The target is an assimilatory-type sulfite reductase from Thermodesulfobacteriota. Its binding site combines a cluster of basic side chains, a loop offering both exposed backbone and nonpolar surface, and a strand near the N-terminus. All structures and outcomes here are computational predictions and have not been measured experimentally.

Target sequence: MLKDGEKGVIRQRGKDDITYAIAPHVPCGVVKPDQLRSLADVADKYQVSELKITSAARIAIIGLKEDQVDGVWEDLGMDPGHAVGLCVRSIKVCPGIQYCRLAKQDSLEMGMELDRRYHGMVLPSKMKMGVSGCKIQCAENCIKDISLYGTPKGWAVMIGGNGSALPRLADLLVEDLSREKALDMVARIIDYYKEHSKRERMGRMIERMGLDKVKADLLG

The starting design is a helical minibinder of 89 residues: GALEEVENLDADDAMEFASKYSAEEILSLFLELIEKHAKDPKLRKEALEEAREIVEENRDNPYEAVLQNIRLAQRVVLEDKGIHFFFFF

Predicted complex (target, then binder):
């Protein structure tokens, strides 16, 4: 019997027996045709219960038996990713400047760089990130721990959102940063969070310490 | 603890959460969350009734029960803080 995270599984309870789900990493929700073909082939070969596109923009394979898990990963050839655990999870990104007339900045490029730097990084609690190409914030910035949206002059950075059962709306930290300064600010936020968090989501840390203090520390 | 886990439970993580708990445990945890965080008695009473209804209607689908209860809790917590109508679709 596998536990959550072991071999990349999420243990499920079906009506009749224990089954497993896996959710391969799909960076920024961008899937390639070969990956879709592999997922379809696996679904057919192993007679899975469901392929579910999740709100984290991954494709979960649901209804696996324990003895199928290794073969499925081998056949997929996809990164197991970090669907569980106290880490940076999948980064939500809007379609971006190549596909959206309202975009002011290249959200997919920014999201891919953040994914490369941070996906799976171990933290005091889980961290959800979002990148939107404009102030419409289609990546749901206001409920992300760290999020960015594009402005005509650069990037705005938001902090402390939480889309959990105890929700919190994110606060705007800073606007109009260049790409490199926005990336530096994200790194600074993460280091600050690691230093000050007491095994809590960022929004709780902000409420405990006070927003004015956190902003002063980060921007000072 | 289990209540702290629920307090931090994003909808994206509902599948992980549902794997750990029975329907009765899921209900108990969400009732406890509502009791702790909904201060207005009328809102609290209505939410507790709705939480029970969600679990009963989804007894064979704990993943869906968790998702709907997360949405319920989010609405209740924000309404209790006076945040209405920010949830236009």
């Amino acid at each position: 019997m596998l536990k959550d995270g072991e071999k990349g599984v999420i243990r499920q309870r079906g009506k009749d027996d224990i089954t497993y789900a896996i959710a391969p990493h799909v960076p920024c929700g961008v899937v390639k045709p070969d990956q879709l073909r592999s997922l379809a082939d696996v679904a057919d070969k192993y007679q899975v219960s469901e392929l579910k596109i999740t709100s984290a923009a991954r494709i979960a394979i649901i209804g696996l038996k324990e003895d199928q898990v290794d073969g499925v990963w081998e056949d997929l050839g996809m990164d197991p990713g970090h669907a569980v655990g106290l880490c940076v999870r999948s980064i939500k990104v809007c379609p971006g400047i190549q596909y959206c007339r309202l975009a002011k900045q290249d959200s997919l490029e920014m999201g891919m760089e953040l994914d490369r730097r941070y996906h799976g990084m171990v933290l005091p609690s889980k961290m959800k990130m979002g990148v939107s190409g404009c102030k419409i914030q289609c990546a749901e910035n206001c409920i992300k721990d760290i999020s960015l949206y594009g402005t005509p002059k650069g990037w705005a950075v938001m902090i402390g959102g939480n889309g959990s059962a105890l929700p919190r709306l994110a606060d705007l930290l800073v606007e109009d940063l260049s790409r490199e300064k926005a990336l530096d600010m994200v790194a600074r936020i993460i280091d600050y969070y690691k230093e000050h968090s007491k095994r809590e989501r960022m929004g709780r840390m902000i409420e405990r310490m006070g927003l004015d203090k956190v902003k002063a520390d980060l921007l000072g | 603890g289990a209540l702290e886990e629920v307090e931090n439970l994003d909808a994206d993580d509902a599948m992980e959460f549902a794997s750990k708990y029975s329907a009765e445990e899921i209900l108990s945890l969400f009732l406890e969350l509502i009791e702790k965080h909904a201060k207005d008695p009328k809102l609290r009473k209505e939410a507790l009734e709705e939480a029970r209804e969600i679990v009963e209607e989804n007894r064979d689908n704990p993943y869906e029960a968790v998702l709907q209860n997360i949405r319920l809790a989010q609405r209740v917590v924000l309404e209790d803080k006076g945040i209405h109508f920010f949830f236009f679709f």

At the outset, the binder's Asp10, Asp12 and Asp13 face the target's basic cluster of Arg89, Lys126, Lys128 and Arg201. Binder helices 1, 3 and 5 gather around the target loop from Gly163 to Pro167, while helix 2 reaches the target strand at Arg11 and Gln12.

Each step mutates the incumbent, the best binder design up to that point, and its outcome is computed relative to that design.

## Step 1: Positions 8 and 9

The mutations are p.Asn8Tyr + p.Leu9Tyr. Asn8, at the end of helix 1, makes backbone hydrogen bonds to target Lys126 and Arg201, and Leu9, in the following loop, pairs main chain to main chain with target Ala165. The variant scores far below the incumbent and cannot be placed reliably. Two bulky rings may distort the turn that presents those backbone groups.

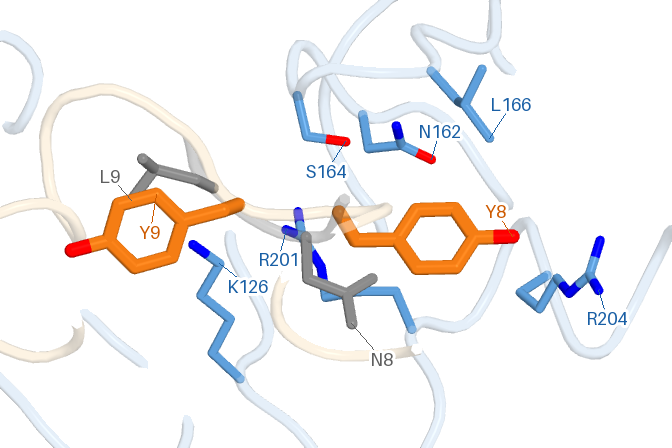
The p.Asn8Tyr + p.Leu9Tyr site, with old side chains in gray, new ones in orange, and target residues including Lys126, Ser164 and Arg201 in blue. Dashes in these pictures mark polar contacts in a single prediction; the text follows the consensus of the predictions, so the two can differ.

## Step 2: Positions 9 and 10

In p.Leu9Phe + p.Asp10Tyr, the same leucine changes along with its loop neighbor, which forms salt bridges with target Lys126 and Arg201. The calculation strongly disfavors the pair and finds no dependable binding mode. Losing a carboxylate beside so much positive charge is a likely cause, though the phenylalanine may contribute.

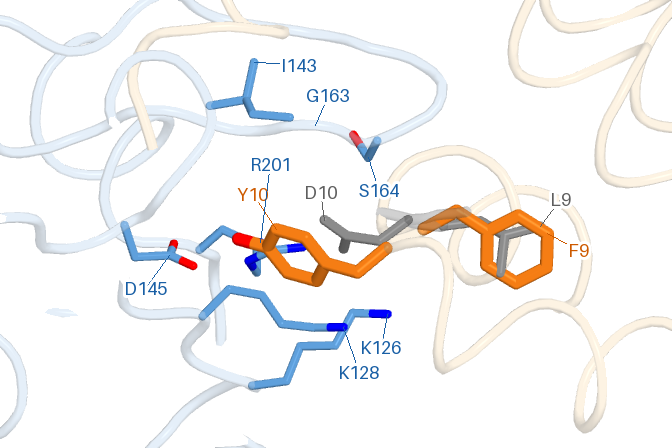
The p.Leu9Phe + p.Asp10Tyr variant laid onto the incumbent's pose, near target Lys126, Lys128 and Arg201.

## Step 3: Helices 2, 3 and 5

Next comes p.Met15Phe + p.His37Leu + p.Gln74Tyr. Met15 rests against target Gln12 and His37 against target Leu166, while Gln74 hydrogen-bonds to the target backbone at Gly163 and Ser164. The modelled interaction gets much weaker, with no settled orientation. Tyrosine may fit poorly where the glutamine amide meets the loop, but the three mutations cannot be separated.

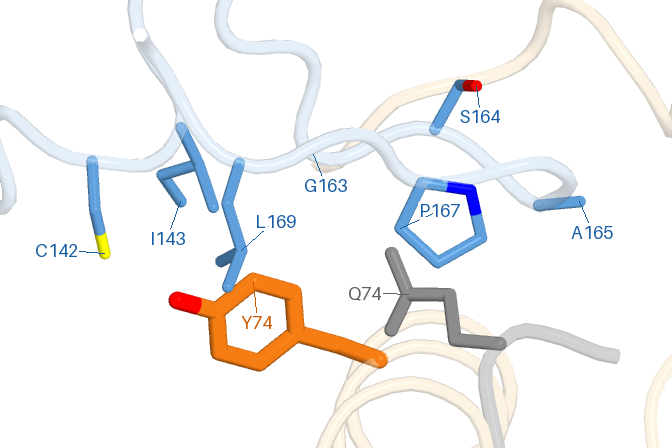
The p.Gln74Tyr mutation beside target Gly163, Ser164, Ala165 and Pro167.

## Step 4: Positions 8 and 60

The pair p.Asn8Val + p.Asp60Ala alters Asn8, with its backbone bonds to target Lys126 and Arg201, and a loop aspartate with no lasting target contact. It is predicted to be deleterious. Val8 still leans on target Arg201 but loses the hydrogen bond to it, while binder Lys20 gains a backbone bond to target Arg13. A beta-branched residue may suit this helix end less well than asparagine.

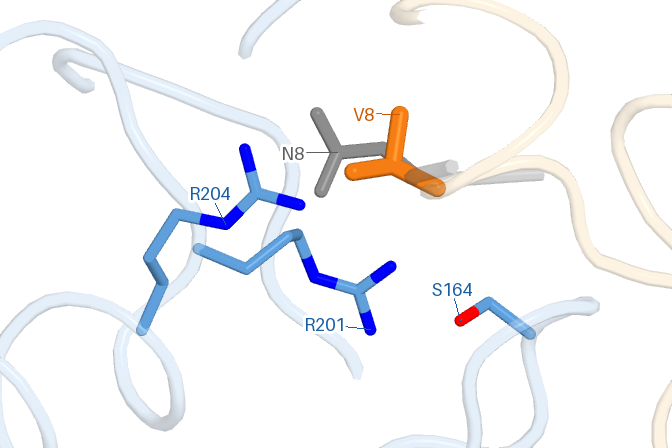
The p.Asn8Val mutation with target Ser164, Arg201 and Arg204.

## Step 5: Four acidic residues

Here the set is p.Glu7Phe + p.Asp10Gln + p.Asp12Glu + p.Glu16Val. Glu7 hydrogen-bonds to target Ser164 and Leu166, Asp10 pairs with the basic cluster, Asp12 engages target Ser55 and Lys128, and Glu16 lies near target Asp4 and Val84. This is expected to be a much weaker binder, and its placement is uncertain. Removing three negative charges probably undermines the match to the basic cluster.

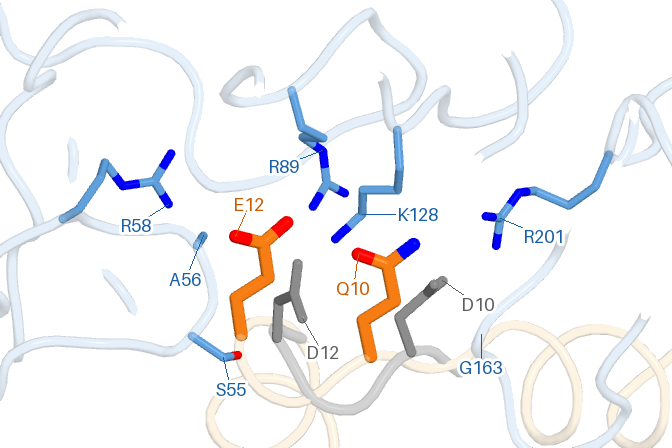
The p.Asp10Gln + p.Asp12Glu mutations superimposed on the incumbent's pose, with target Ser55, Arg89, Lys128 and Arg201.

## Step 6: Positions 4, 10, 13 and 81

This step combines p.Glu4Asp + p.Asp10Trp + p.Asp13Gln + p.Lys81Asn. Glu4 and Lys81 only graze target Arg199 and Pro167, respectively, whereas Asp10 and Asp13 between them form salt bridges across the whole basic cluster. The result scores far below the incumbent, without a credible complex. Neutralizing both aspartates is the most plausible explanation.

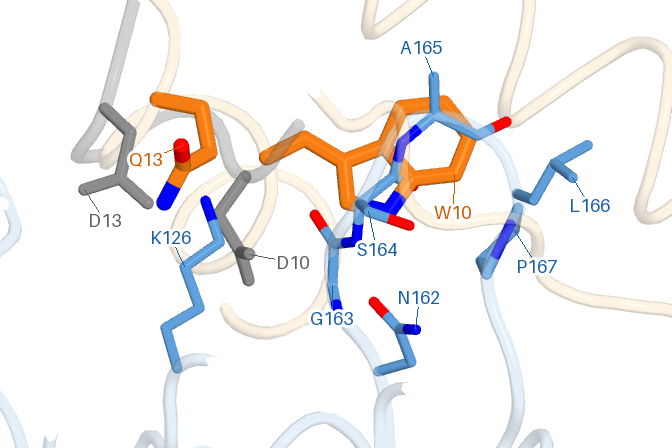
The p.Asp10Trp + p.Asp13Gln mutations overlaid on the incumbent's pose, near target Lys126 and Asn162 through Pro167.

## Step 7: Positions 4, 6 and 13

With p.Glu4Arg + p.Val6Ala + p.Asp13Phe, two helix 1 residues that brush target Arg199 and Ala165 change together with Asp13, the partner of target Arg89, Lys126 and Lys128. The combination is predicted to be strongly deleterious, and no reliable pose emerges. Binder Asp10 is intact, which suggests that it cannot by itself make up for these changes.

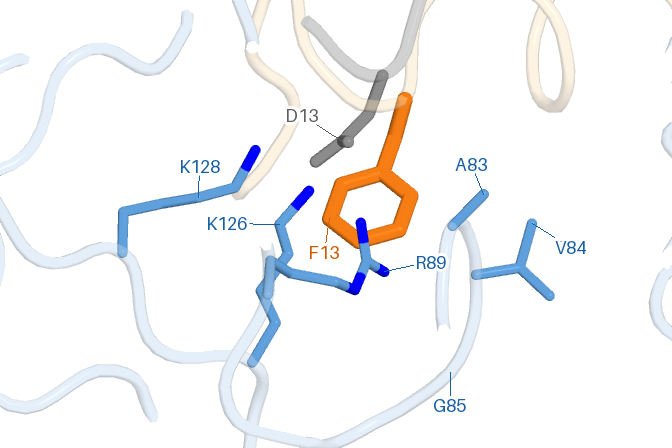
The p.Asp13Phe mutation laid onto the incumbent's pose, among target Val84, Arg89, Lys126 and Lys128.

## Step 8: Helices 2 and 5

The mutations are p.Asp12Gln + p.Asp13Ser + p.Ala73Val + p.Val77Ile. Both aspartates pair with target Lys128, Ala73 sits against target Ala165, and Val77 covers target Leu166 and Pro167. The modelled interaction weakens greatly, leaving the binder without a defined position. Lost charge and crowding against the target loop are both possible causes.

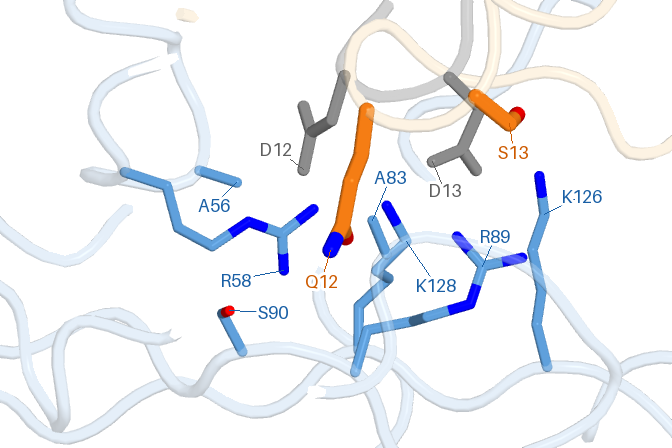
The p.Asp12Gln + p.Asp13Ser mutations placed on the incumbent's pose, with target Ala56, Arg89, Lys126 and Lys128.

## Step 9: Positions 9 and 70

Both residues changed in p.Leu9His + p.Ile70Gln meet target Ala165, Leu9 through its backbone and Ile70 by packing from helix 5. The calculation heavily disfavors the variant and gives no trustworthy arrangement. Polar replacements may loosen the hydrophobic packing that shapes the binder around that alanine.

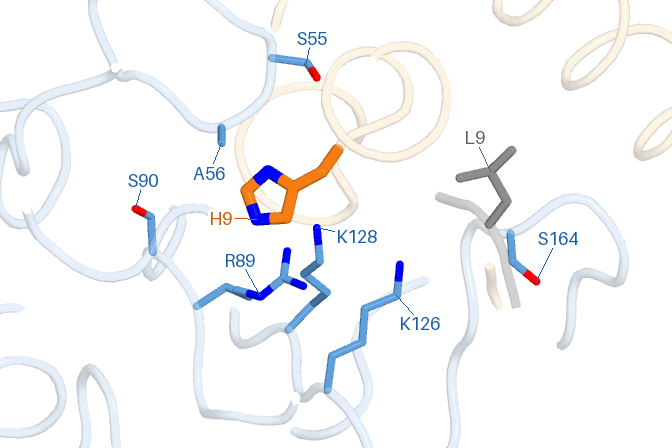
The p.Leu9His mutation superimposed on the incumbent's pose, with target Lys126, Lys128 and Ser164.

## Step 10: Positions 10, 15 and 33

Next is p.Asp10Glu + p.Met15Pro + p.Leu33His. Asp10 pairs with target Lys126 and Arg201, Met15 lies on target Gln12, and Leu33 in helix 3 only just reaches target Ala165. The modelled interaction gets stronger, and this design becomes the incumbent.

Glu10 forms salt bridges with target Lys128 and Arg201 and lies along target Lys126, Gly163 and Ser164. His33 hydrogen-bonds to the backbone of target Ala165 and packs against it and Leu166, while Pro15 makes only light contact. Some bonds go: binder Glu7 loses its backbone pairing with target Leu166, binder Asn8 its bond to target Arg201, and binder Asp13 its bridge to target Lys128. The longer acid and the new histidine bond may outweigh these losses, though neither is tested alone.

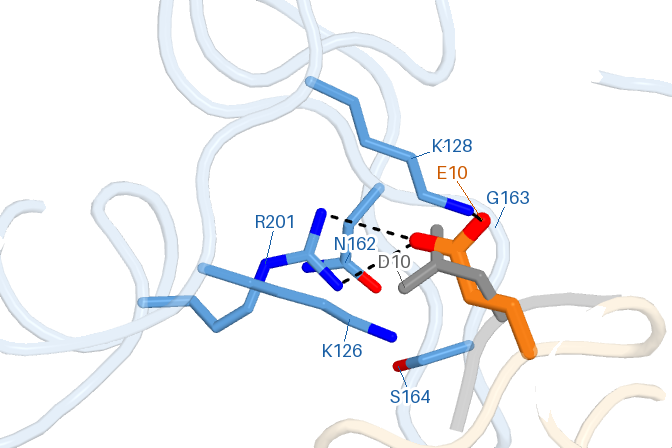
The p.Asp10Glu mutation among target Lys126, Lys128, Gly163, Ser164 and Arg201.

## Step 11: Positions 15, 33, 62 and 77

In p.Pro15Gln + p.His33Glu + p.Pro62Trp + p.Val77Phe, both prolines border the target strand, Pro15 near its Arg11 and Gln12 and Pro62 against its Arg13. His33 and Val77 hold the target loop from Ala165 to Pro167. A far weaker binder is expected, with no convincing pose. Glutamate cannot normally donate a hydrogen bond as histidine can, and the two large rings may not fit.

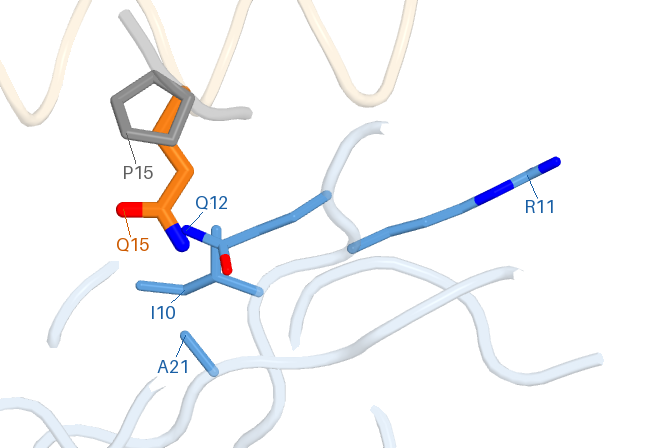
The p.Pro15Gln mutation overlaid on the incumbent's pose, beside target Ile10, Arg11 and Gln12.

## Step 12: Positions 16 and 85

The pair is p.Glu16Arg + p.Phe85Gly. Glu16, in helix 2, touches target Val84 and the similarly charged Asp4, while Phe85 in the C-terminal tail has no persistent target partner. The variant scores above the incumbent and replaces it.

Arg16 lies against target Asp4, so relief of charge repulsion is the likeliest reason, although the tail glycine could also matter. Elsewhere, binder Glu10 adds a salt bridge to target Lys126, and binder Asp13 loses its bridge to target Arg89.

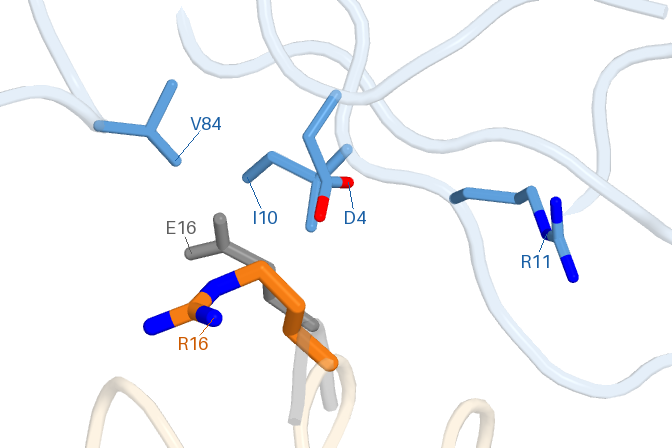
The p.Glu16Arg mutation with target Asp4, Ile10, Arg11 and Val84.

## Step 13: Positions 48 and 62

With p.Leu48Met + p.Pro62Leu, a helix 4 residue outside the interface changes alongside the helix 5 proline that rests on target Arg13. The effect is predicted to be neutral, so the incumbent stays. Met48 makes no regular contact and Leu62 only skims the arginine, suggesting that close packing here contributes little.

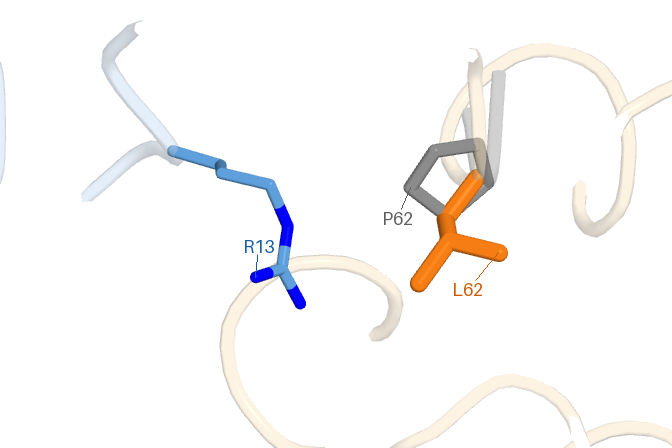
The p.Pro62Leu mutation next to target Arg13.

## Step 14: Positions 9 and 74

The mutations p.Leu9Ile + p.Gln74Ile affect residues that hydrogen-bond to target backbone, Leu9 at target Ala165 and Gln74 at target Gly163 and Ser164. They are disfavored by the calculation. Ile9 keeps its main-chain bond, whereas Ile74 packs against target Ser164 and Pro167 without hydrogen bonding. As in step 3, the missing amide is a reasonable suspect, though position 9 may share responsibility.

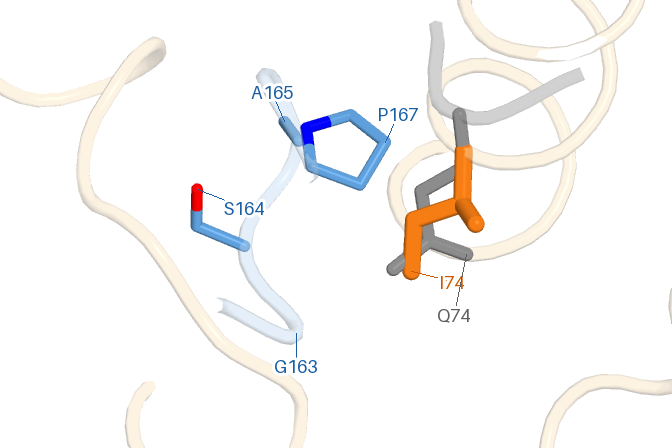
The p.Gln74Ile mutation against target Gly163, Ser164, Ala165 and Pro167.

## Step 15: Positions 32, 38, 48 and 89

This step brings p.Glu32Met + p.Ala38Ile + p.Leu48Met + p.Phe89Asn. The first three positions have no sustained target contact, and the terminal Phe89 glances off target Ile143. The set is predicted to be beneficial, and all four mutations are carried forward.

Asn89 hydrogen-bonds to target Glu140, while the other three stay out of contact. Binder Phe86 and Phe88 gain packing against target Cys142 and Gly163, respectively, and binder Lys81 bonds to the backbone of target Pro167. Binder Gln74 gives up its bond to target Ser164 and its contact with target Pro167. A better seated tail may explain the gain, but indirect effects of the other mutations remain possible.

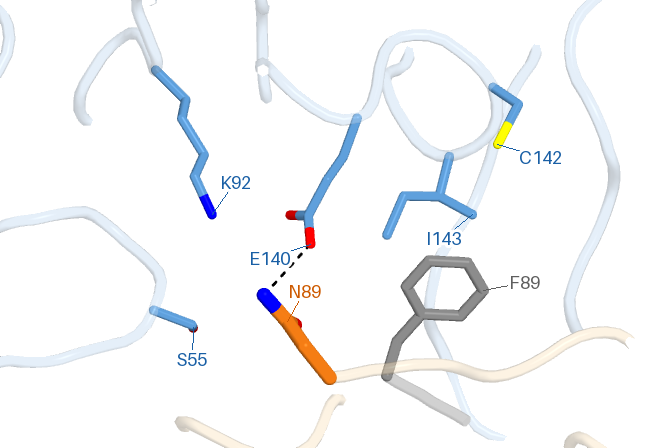
The p.Phe89Asn mutation near target Lys92, Glu140, Cys142 and Ile143.

## Step 16: Positions 9 and 15

In p.Leu9Ala + p.Pro15Ala, alanines replace the leucine whose backbone pairs with target Ala165 and the proline now resting on target Gln12. The variant scores below the incumbent. Both contacts survive, and binder Glu7 even regains its backbone bond to target Leu166, so the contacts do not explain the result.

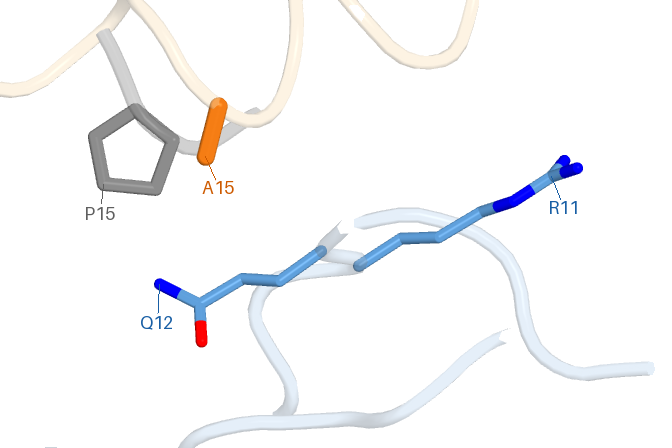
The p.Pro15Ala mutation beside target Arg11 and Gln12.

## The resulting design

The best design overall comes from step 15 and carries the mutations of steps 10, 12 and 15. It is expected to be a much stronger binder than the starting design, and its interface is modelled with confidence.

Final sequence: GALEEVENLEADDAPRFASKYSAEEILSLFLMHIEKHIKDPKLRKEAMEEAREIVEENRDNPYEAVLQNIRLAQRVVLEDKGIHGFFFN

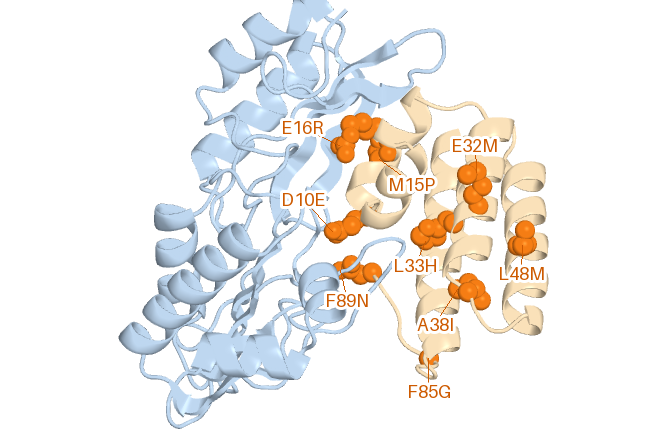
The whole final complex, with the target in pale blue, the binder in pale orange, and side chains that differ from the start as orange spheres.

## What this target wants from a binder

The predictions favor acids at binder positions 10, 12 and 13, facing target Lys126, Lys128 and Arg201, with glutamate at 10 in the best design. Every variant that removes the charge at 10 or 13 scores far lower, although each also carries other mutations. Charge preference is local: at binder position 16 the favored design has arginine, which forms a salt bridge with target Asp4 in the final model.

Around the target loop from Gly163 to Pro167, the models favor side chains that hydrogen-bond to backbone, such as binder His33 and Gln74, supported by nonpolar packing from binder Ala73, Val77 and Leu78. Binder Leu9 bonds through its main chain, yet every variant replacing it scores lower, perhaps because its side chain supports the binder's own fold. In the tail, the favored arrangement puts binder Phe86 and Phe88 against target Ile143 and its surroundings, with a polar Asn89 reaching target Glu140.

The calculations argue against neutralizing the acidic patch, placing an acid beside target Asp4, replacing the binder's Leu9 or Gln74, and crowding the target loop with large rings. Because all the mutations come in groups, each of these preferences remains an inference.